Q: A histidine sits between a strand and a helix on the surface of our target, an archaeal plasmid stabilization system protein. Which mutations suit a nanobody facing it?

The target sequence is: MFSVLIHPDVAKFLDKLSEEDRRRCVEALRRLKEDPFTPHPGADIKKLKGRDKTMYRLRVGDFRFEYFVEGNTVYVVEAFRRGRGYR

The starting nanobody is: QVQLQESGGGLVQAGGSLRLSCAASGTILSLYPVGWYRQAPGKEREFVATILVGGTTFYADSVKGRFTISRDNAKNTVYLQMNSLKPEDTAVYYCAVLPDTLDGLVYWGQGTQVTVSS

Co-folded model of the target and the binder:
Amino acid sequence: MFSVLIHPDVAKFLDKLSEEDRRRCVEALRRLKEDPFTPHPGADIKKLKGRDKTMYRLRVGDFRFEYFVEGNTVYVVEAFRRGRGYR
Amino acid sequence: QVQLQESGGGLVQAGGSLRLSCAASGTILSLYPVGWYRQAPGKEREFVATILVGGTTFYADSVKGRFTISRDNAKNTVYLQMNSLKPEDTAVYYCAVLPDTLDGLVYWGQGTQVTVSS
């Protein structure tokens, strides 16, 4: 079973969401405790390329969470809404 | 019962250095991510640095290149080496054990004051 740590910036992102969206995102993040590598119904996971550390992206509706896994810990380091991009 | 004891704070001139220590009892620090946080008067507590079980470290942008978090497993202690200190670094510094922050499981130390004079 994995532990899940969320970066303070991710915690602030979650606190700004509606109660319904926050609940849905937190539930999806909790599922990473069981399996951070395999998608679940309603929550897609993709492995990201091109980094010196293996990174993953969890998709929950319009929301994205980027994380890496080290030992038995999932560290969630970024959160954003779909359509975030540099110009 | 988990107890965290910070030490090494004090008054230092700008440009100086301090090393903070966080010693634990009732837990083994090498089993968990450990972080340093700080709170200046009238401000929210802010993230400073984290060291993960595997040794990976993360820093707030404001301290990158100046602060280094490290762990001595034999002494059950985590350190924060603070170099090139600025008046803006003045705060109470807290050590925290971070077993699962998604579910709000965090153990805090009592804090140590760092004051940087110009």

A: All structures and binding changes here come from calculation, not experiment. Residues are numbered sequentially along each chain, without an antibody scheme. Each mutant is compared with the parent sequence, the best design so far. The starting nanobody has no reliably predicted pose.

Q: What does F58L/L98F/D100N do?

A: The predicted effect is negative. It trims an aromatic in CDR2, adds one in CDR3 and removes a charge. Neither parent nor mutant docks convincingly, so contacts offer no explanation.

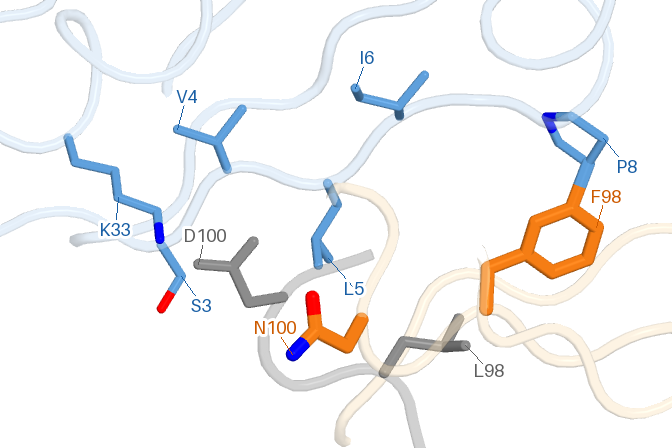
D100N and L98F near target S3, V4, L5 and K33, with old side chains gray, new ones orange and target residues blue. Only one of the repeated predictions is pictured each time, with dashes for its possible hydrogen bonds; the text follows the consensus of the predictions, so the two can differ.

Q: And L52F/F58L/L98I?

A: This is a poorer predicted binder. The mutations reshape hydrophobic side chains in CDR2 and CDR3, but there is still no dependable pose to interpret.

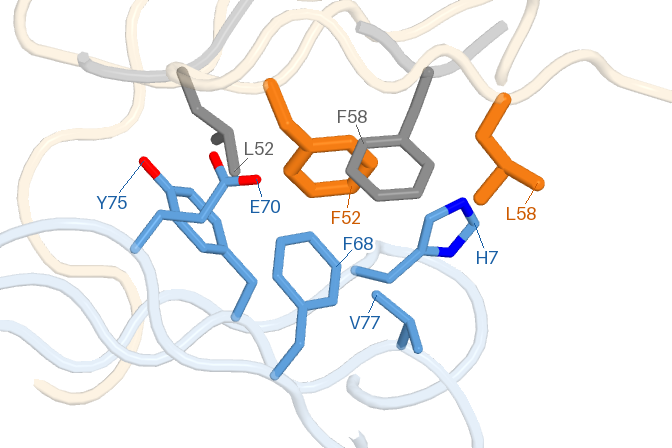
L52F and F58L near target H7, F68 and Y75.

Q: What about L102I, in CDR3?

A: It brings a predicted gain and becomes the parent sequence. A credible pose appears, with I102 pairing its backbone with target V4 and packing against target V4, I6, V26, L29 and R30. Isoleucine branches close to the backbone and favors extended conformations, which may help the loop lie along the target's strand.

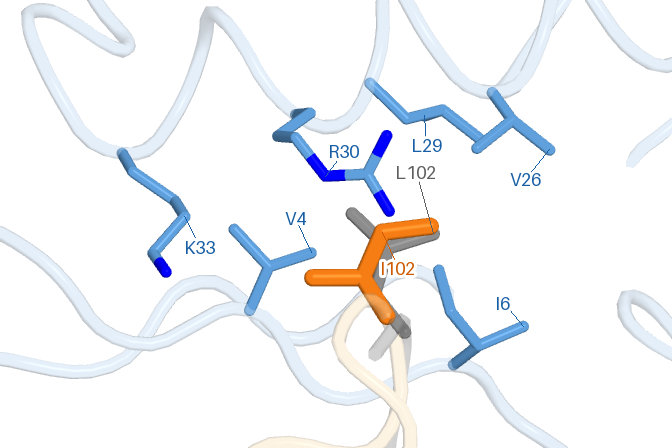
L102I among target V4, I6, V26 and L29.

Q: How does P33G/P99V/T101W/D103E fare?

A: The calculation favors it, and all four mutations carry forward. T101 lay against target L5 and hydrogen-bonded to the backbone of target I6. W101 keeps the backbone pairing with target V4 and reaches target I6 and L14, a greasy surface suited to a large ring. V99 gains a backbone hydrogen bond to target S3, plausibly because valine has the amide hydrogen that proline lacks. E103 retains the salt bridges to target R30 and K33, while G33 in the binder's CDR1 largely gives up contact with target L5 and Y75.

Nearby, binder D100 gains a hydrogen bond to the backbone of target V4. Binder I102 loses its backbone pairing and its contacts with target I6 and V26, but picks up target K33. No one mutation can take the credit.

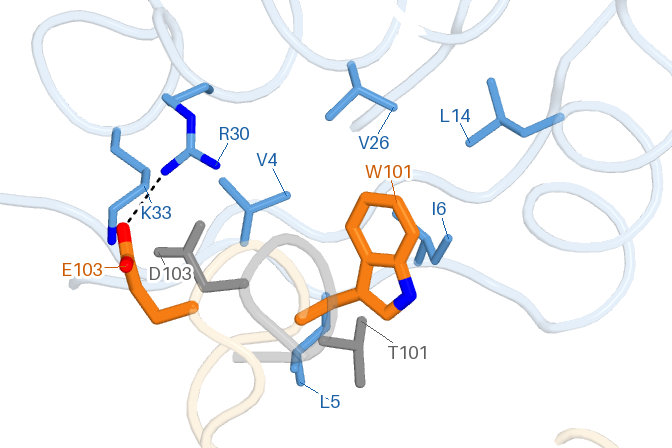
T101W and D103E with target I6, L14, R30 and K33.

Q: What happens with F58Y, in CDR2?

A: A large predicted loss. F58 rests against target H7, and with tyrosine the pose becomes uncertain. The added hydroxyl may be crowded or lack a polar partner.

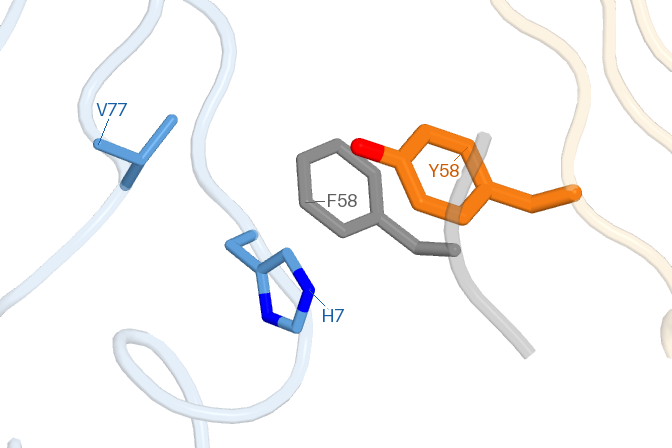
F58Y beside target H7 and V77.

Q: And G54D/F58Y/D100L?

A: It is strongly disfavored by the calculation, and no reliable pose remains. Binder G54 made a backbone hydrogen bond to target E70, where an aspartate might be repelled. Leucine cannot replace the salt bridge from D100 to target K33. Still, F58Y alone could account for the outcome.

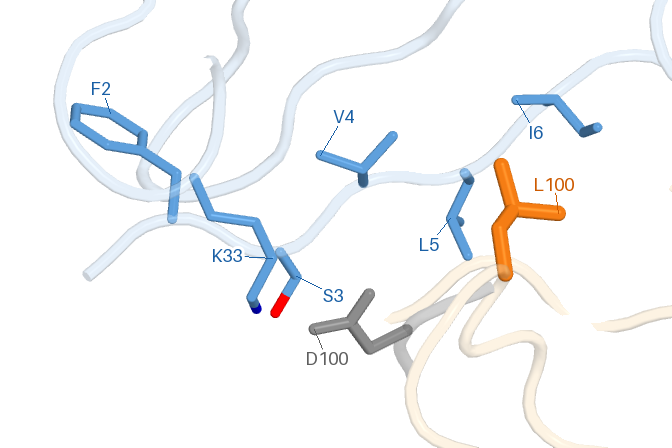
D100L, laid onto the parent's pose, near target S3, V4 and K33.

Q: What does L52G do in CDR2?

A: The predicted effect is sharply negative. L52 lies against target F68 and Y75, and without its side chain the docking is unresolved. Those two rings probably need a hydrophobic partner.

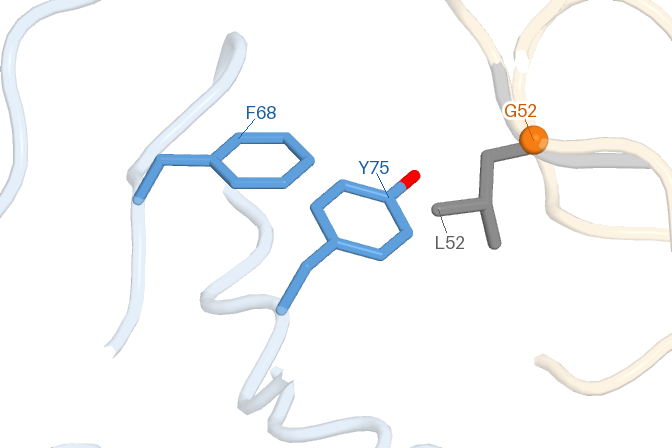
L52G, overlaid on the parent's pose, facing target F68 and Y75.

Q: How about V99T, in CDR3?

A: It is a much poorer predicted binder, with no trustworthy pose. V99 bonds to target S3 through its backbone, which threonine could also do, so the contacts leave this unexplained.

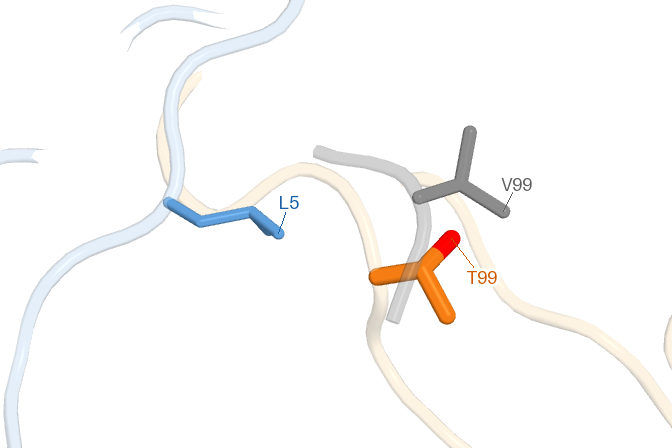
V99T beside target L5.

Q: What of G33P/V34M/L52F/F58L?

A: The predicted loss is large, and the pose is no longer dependable. In the binder's CDR1, G33 only grazed the target and V34 made no lasting contact. The CDR2 mutations alter the packing on target F68, Y75 and H7, making them plausible but unproven causes.

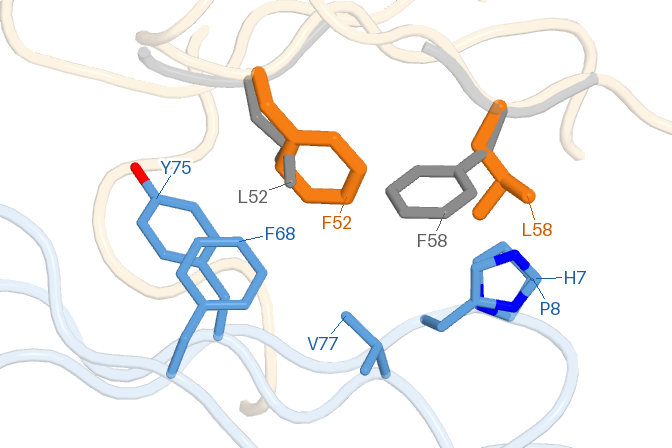
L52F and F58L, placed on the parent's pose, near target H7, F68 and Y75.

Q: And L52T/F58V/E103D?

A: The calculation heavily disfavors it and settles on no clear pose. All three side chains shrink. Threonine offers target F68 and Y75 less hydrophobic surface, valine may not reach target H7, and aspartate shortens the reach toward target R30 and K33. Aspartate made those salt bridges earlier, so CDR2 seems the likelier cause.

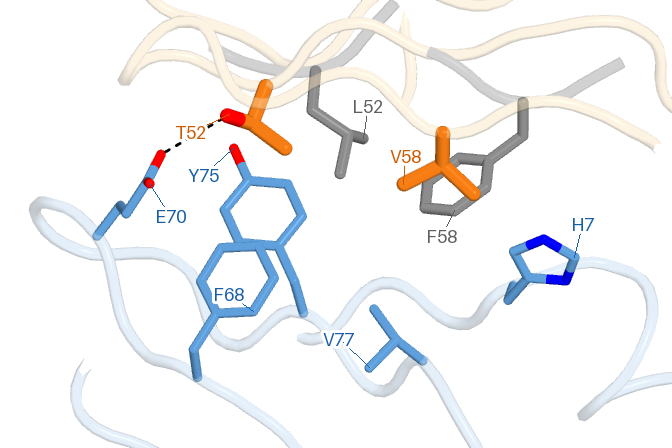
L52T and F58V near target H7, F68 and Y75.

Q: What does L31K/G54F/F58I give?

A: A large predicted gain, making this the parent sequence. Binder F54 lays its ring against target E70 and G71, where glycine offered only a backbone bond. I58 contacts target Y75, whereas F58 touched H7. Binder V53 and T56 also engage target E70, by packing and a hydrogen bond respectively, although E103 loses some packing on target K33. K31 in CDR1 makes no stable contact, like the leucine before it. A snugger CDR2 is a reasonable inference, but the mutations are not tested separately.

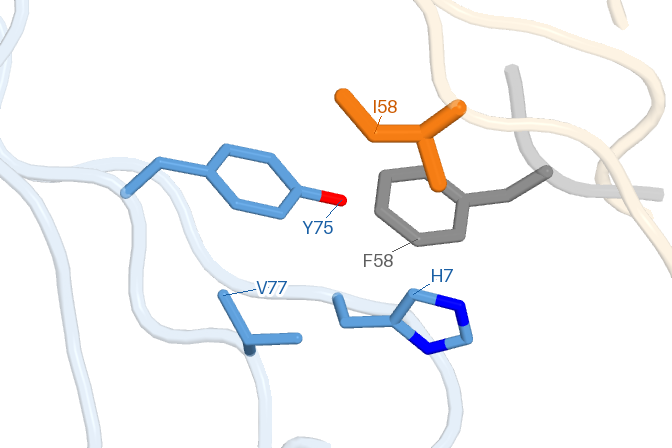
F58I with target H7, Y75 and V77.

Q: How does L52M/D100E/I102Q/E103N compare?

A: Its predicted effect is strongly negative, with the pose left undefined. Glutamine puts a polar group where I102 packed on target V4 and L29, and asparagine removes the charge that paired with target R30 and K33. M52 and E100 keep their chemical character but change shape beside target F68 and K33, respectively. Any of these could contribute.

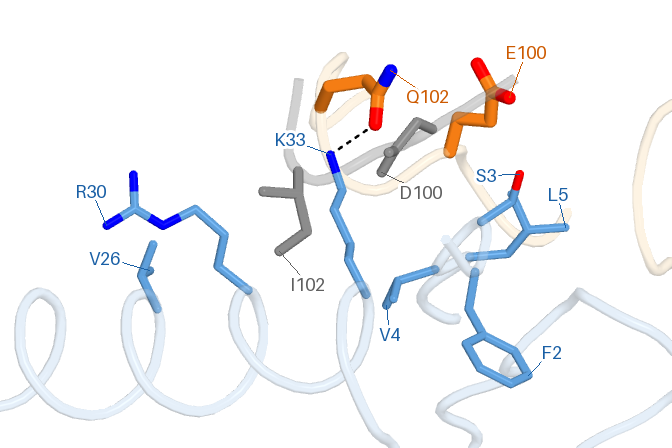
D100E and I102Q near target V4, R30 and K33.

Q: And L52F/I58F/D100N?

A: This mutant is a far poorer predicted binder and lacks a convincing pose. Two rings replace the aliphatic side chains that met target Y75, possibly crowding it, and N100 cannot form the salt bridge to target K33.

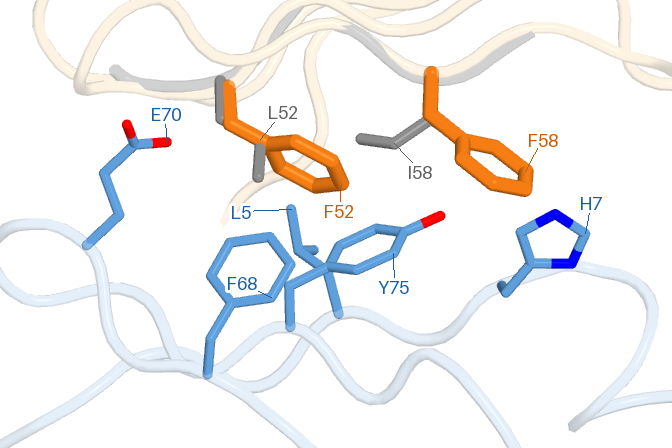
L52F and I58F, superposed on the parent's pose, near target F68 and Y75.

Q: What about V34M/V53Q/L105I?

A: The predicted effect is positive, and it becomes the parent sequence. Binder V53 simply packed on target E70. Q53 bonds to E70 through its backbone and also hydrogen-bonds to the backbone of target N72, while binder T56 adds a backbone bond to E70. A long polar side chain seems suited to this turn. Binder positions 34 and 105 have no consistent target contact before or after, though they could act indirectly.

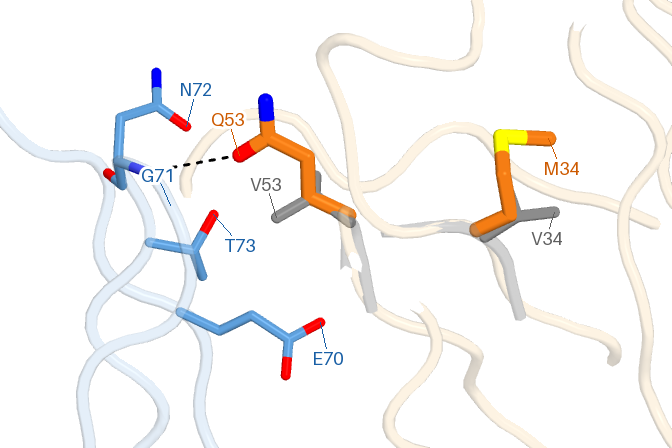
V53Q and V34M, shown with target E70, G71 and N72.

Q: What does D100Y do?

A: It causes a steep predicted loss, and the docking becomes unreliable. D100 packs on target S3, hydrogen-bonds to the backbone of target V4 and forms a salt bridge with target K33. A bulky, neutral ring is unlikely to do all three.

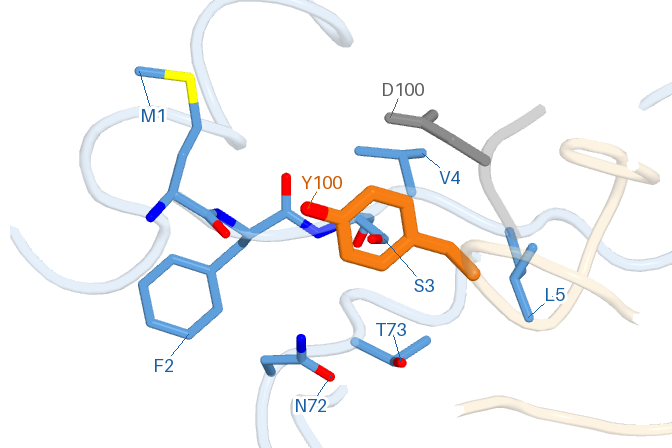
D100Y, laid onto the parent's pose, near target F2, S3 and V4.

Q: And L52I/I58L/W101Y/E103D?

A: It is strongly disfavored by the calculation, with no secure pose. The CDR2 mutations move the branch points of side chains touching target Y75. Y101 is smaller and more polar than the tryptophan covering target I6, L14 and V26, and D103 has less reach toward target R30 and K33. Conservative changes may add up, though their shares are unknown.

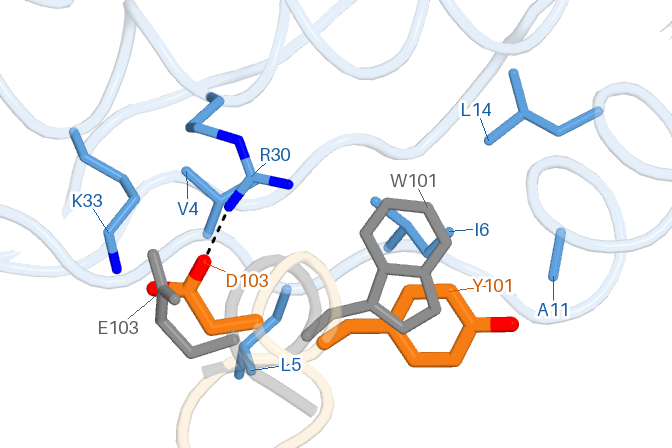
W101Y and E103D near target I6, L14, R30 and K33.

Q: How does Q53S fare?

A: A large predicted loss follows, and the pose is uncertain. Serine may be too short to reach the backbone of target N72. Yet valine supported a pose without that bond, so side-chain bulk or loop shape may matter too.

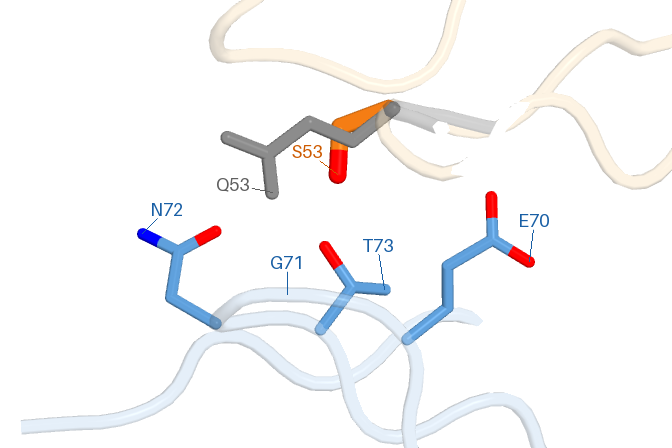
Q53S, overlaid on the parent's pose, beside target E70, G71 and N72.

Q: What about F54G/W101T/I102L?

A: The predicted effect is negative, though a pose persists. All three restore starting residues. G54 keeps the backbone bond to target E70 but loses the packing on E70 and G71. T101 still pairs with target V4, and trades packing on target I6, L14 and V26 for contact with L5 and a bond to the I6 backbone. L102 gains target I6 and loses K33. Binder Q53 and V99 also lose their hydrogen bonds. Reduced hydrophobic coverage probably contributes.

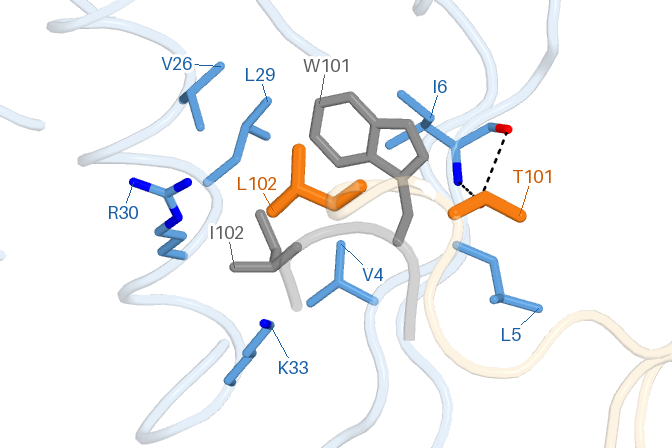
I102L and W101T with target V4, I6, V26 and L29.

Q: Which design comes out best overall?

A: The parent sequence produced by V34M/V53Q/L105I. It is a far better predicted binder than the start, and its interface is modelled with confidence.

Its sequence is: QVQLQESGGGLVQAGGSLRLSCAASGTILSKYGMGWYRQAPGKEREFVATILQFGTTIYADSVKGRFTISRDNAKNTVYLQMNSLKPEDTAVYYCAVLVDWIEGIVYWGQGTQVTVSS

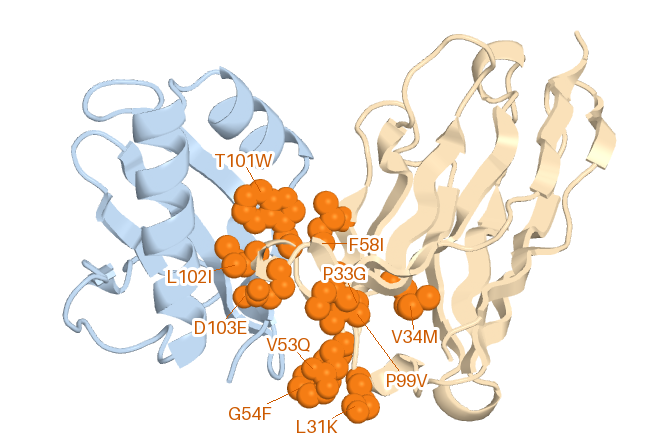
The final complex, with the target pale blue, the binder pale orange and side chains that differ from the start as orange spheres.

Q: What does this target want from a binder?

A: The predictions favor two anchoring loops. CDR3 runs along the target's first strand, with backbone bonds from V99 and W101 to target S3 and V4. It does best with tryptophan at 101 against target I6, L14 and V26, isoleucine at 102 against target V4 and L29, and acids at 100 and 103 facing the target's basic R30 and K33.

In CDR2, the predictions favor aliphatic L52 and I58 on the target's F68 and Y75 patch, glutamine at 53 reaching target N72, and phenylalanine at 54 over target E70 and G71. Binder residues 53 to 56 surround target E70 with hydrogen bonds. Binder L98 and framework F47 add packing on target L5 and P8.

The clearest things to avoid, each disfavored on its own, are glycine at binder position 52, serine at 53, threonine at 99, and tyrosine at 58 or 100.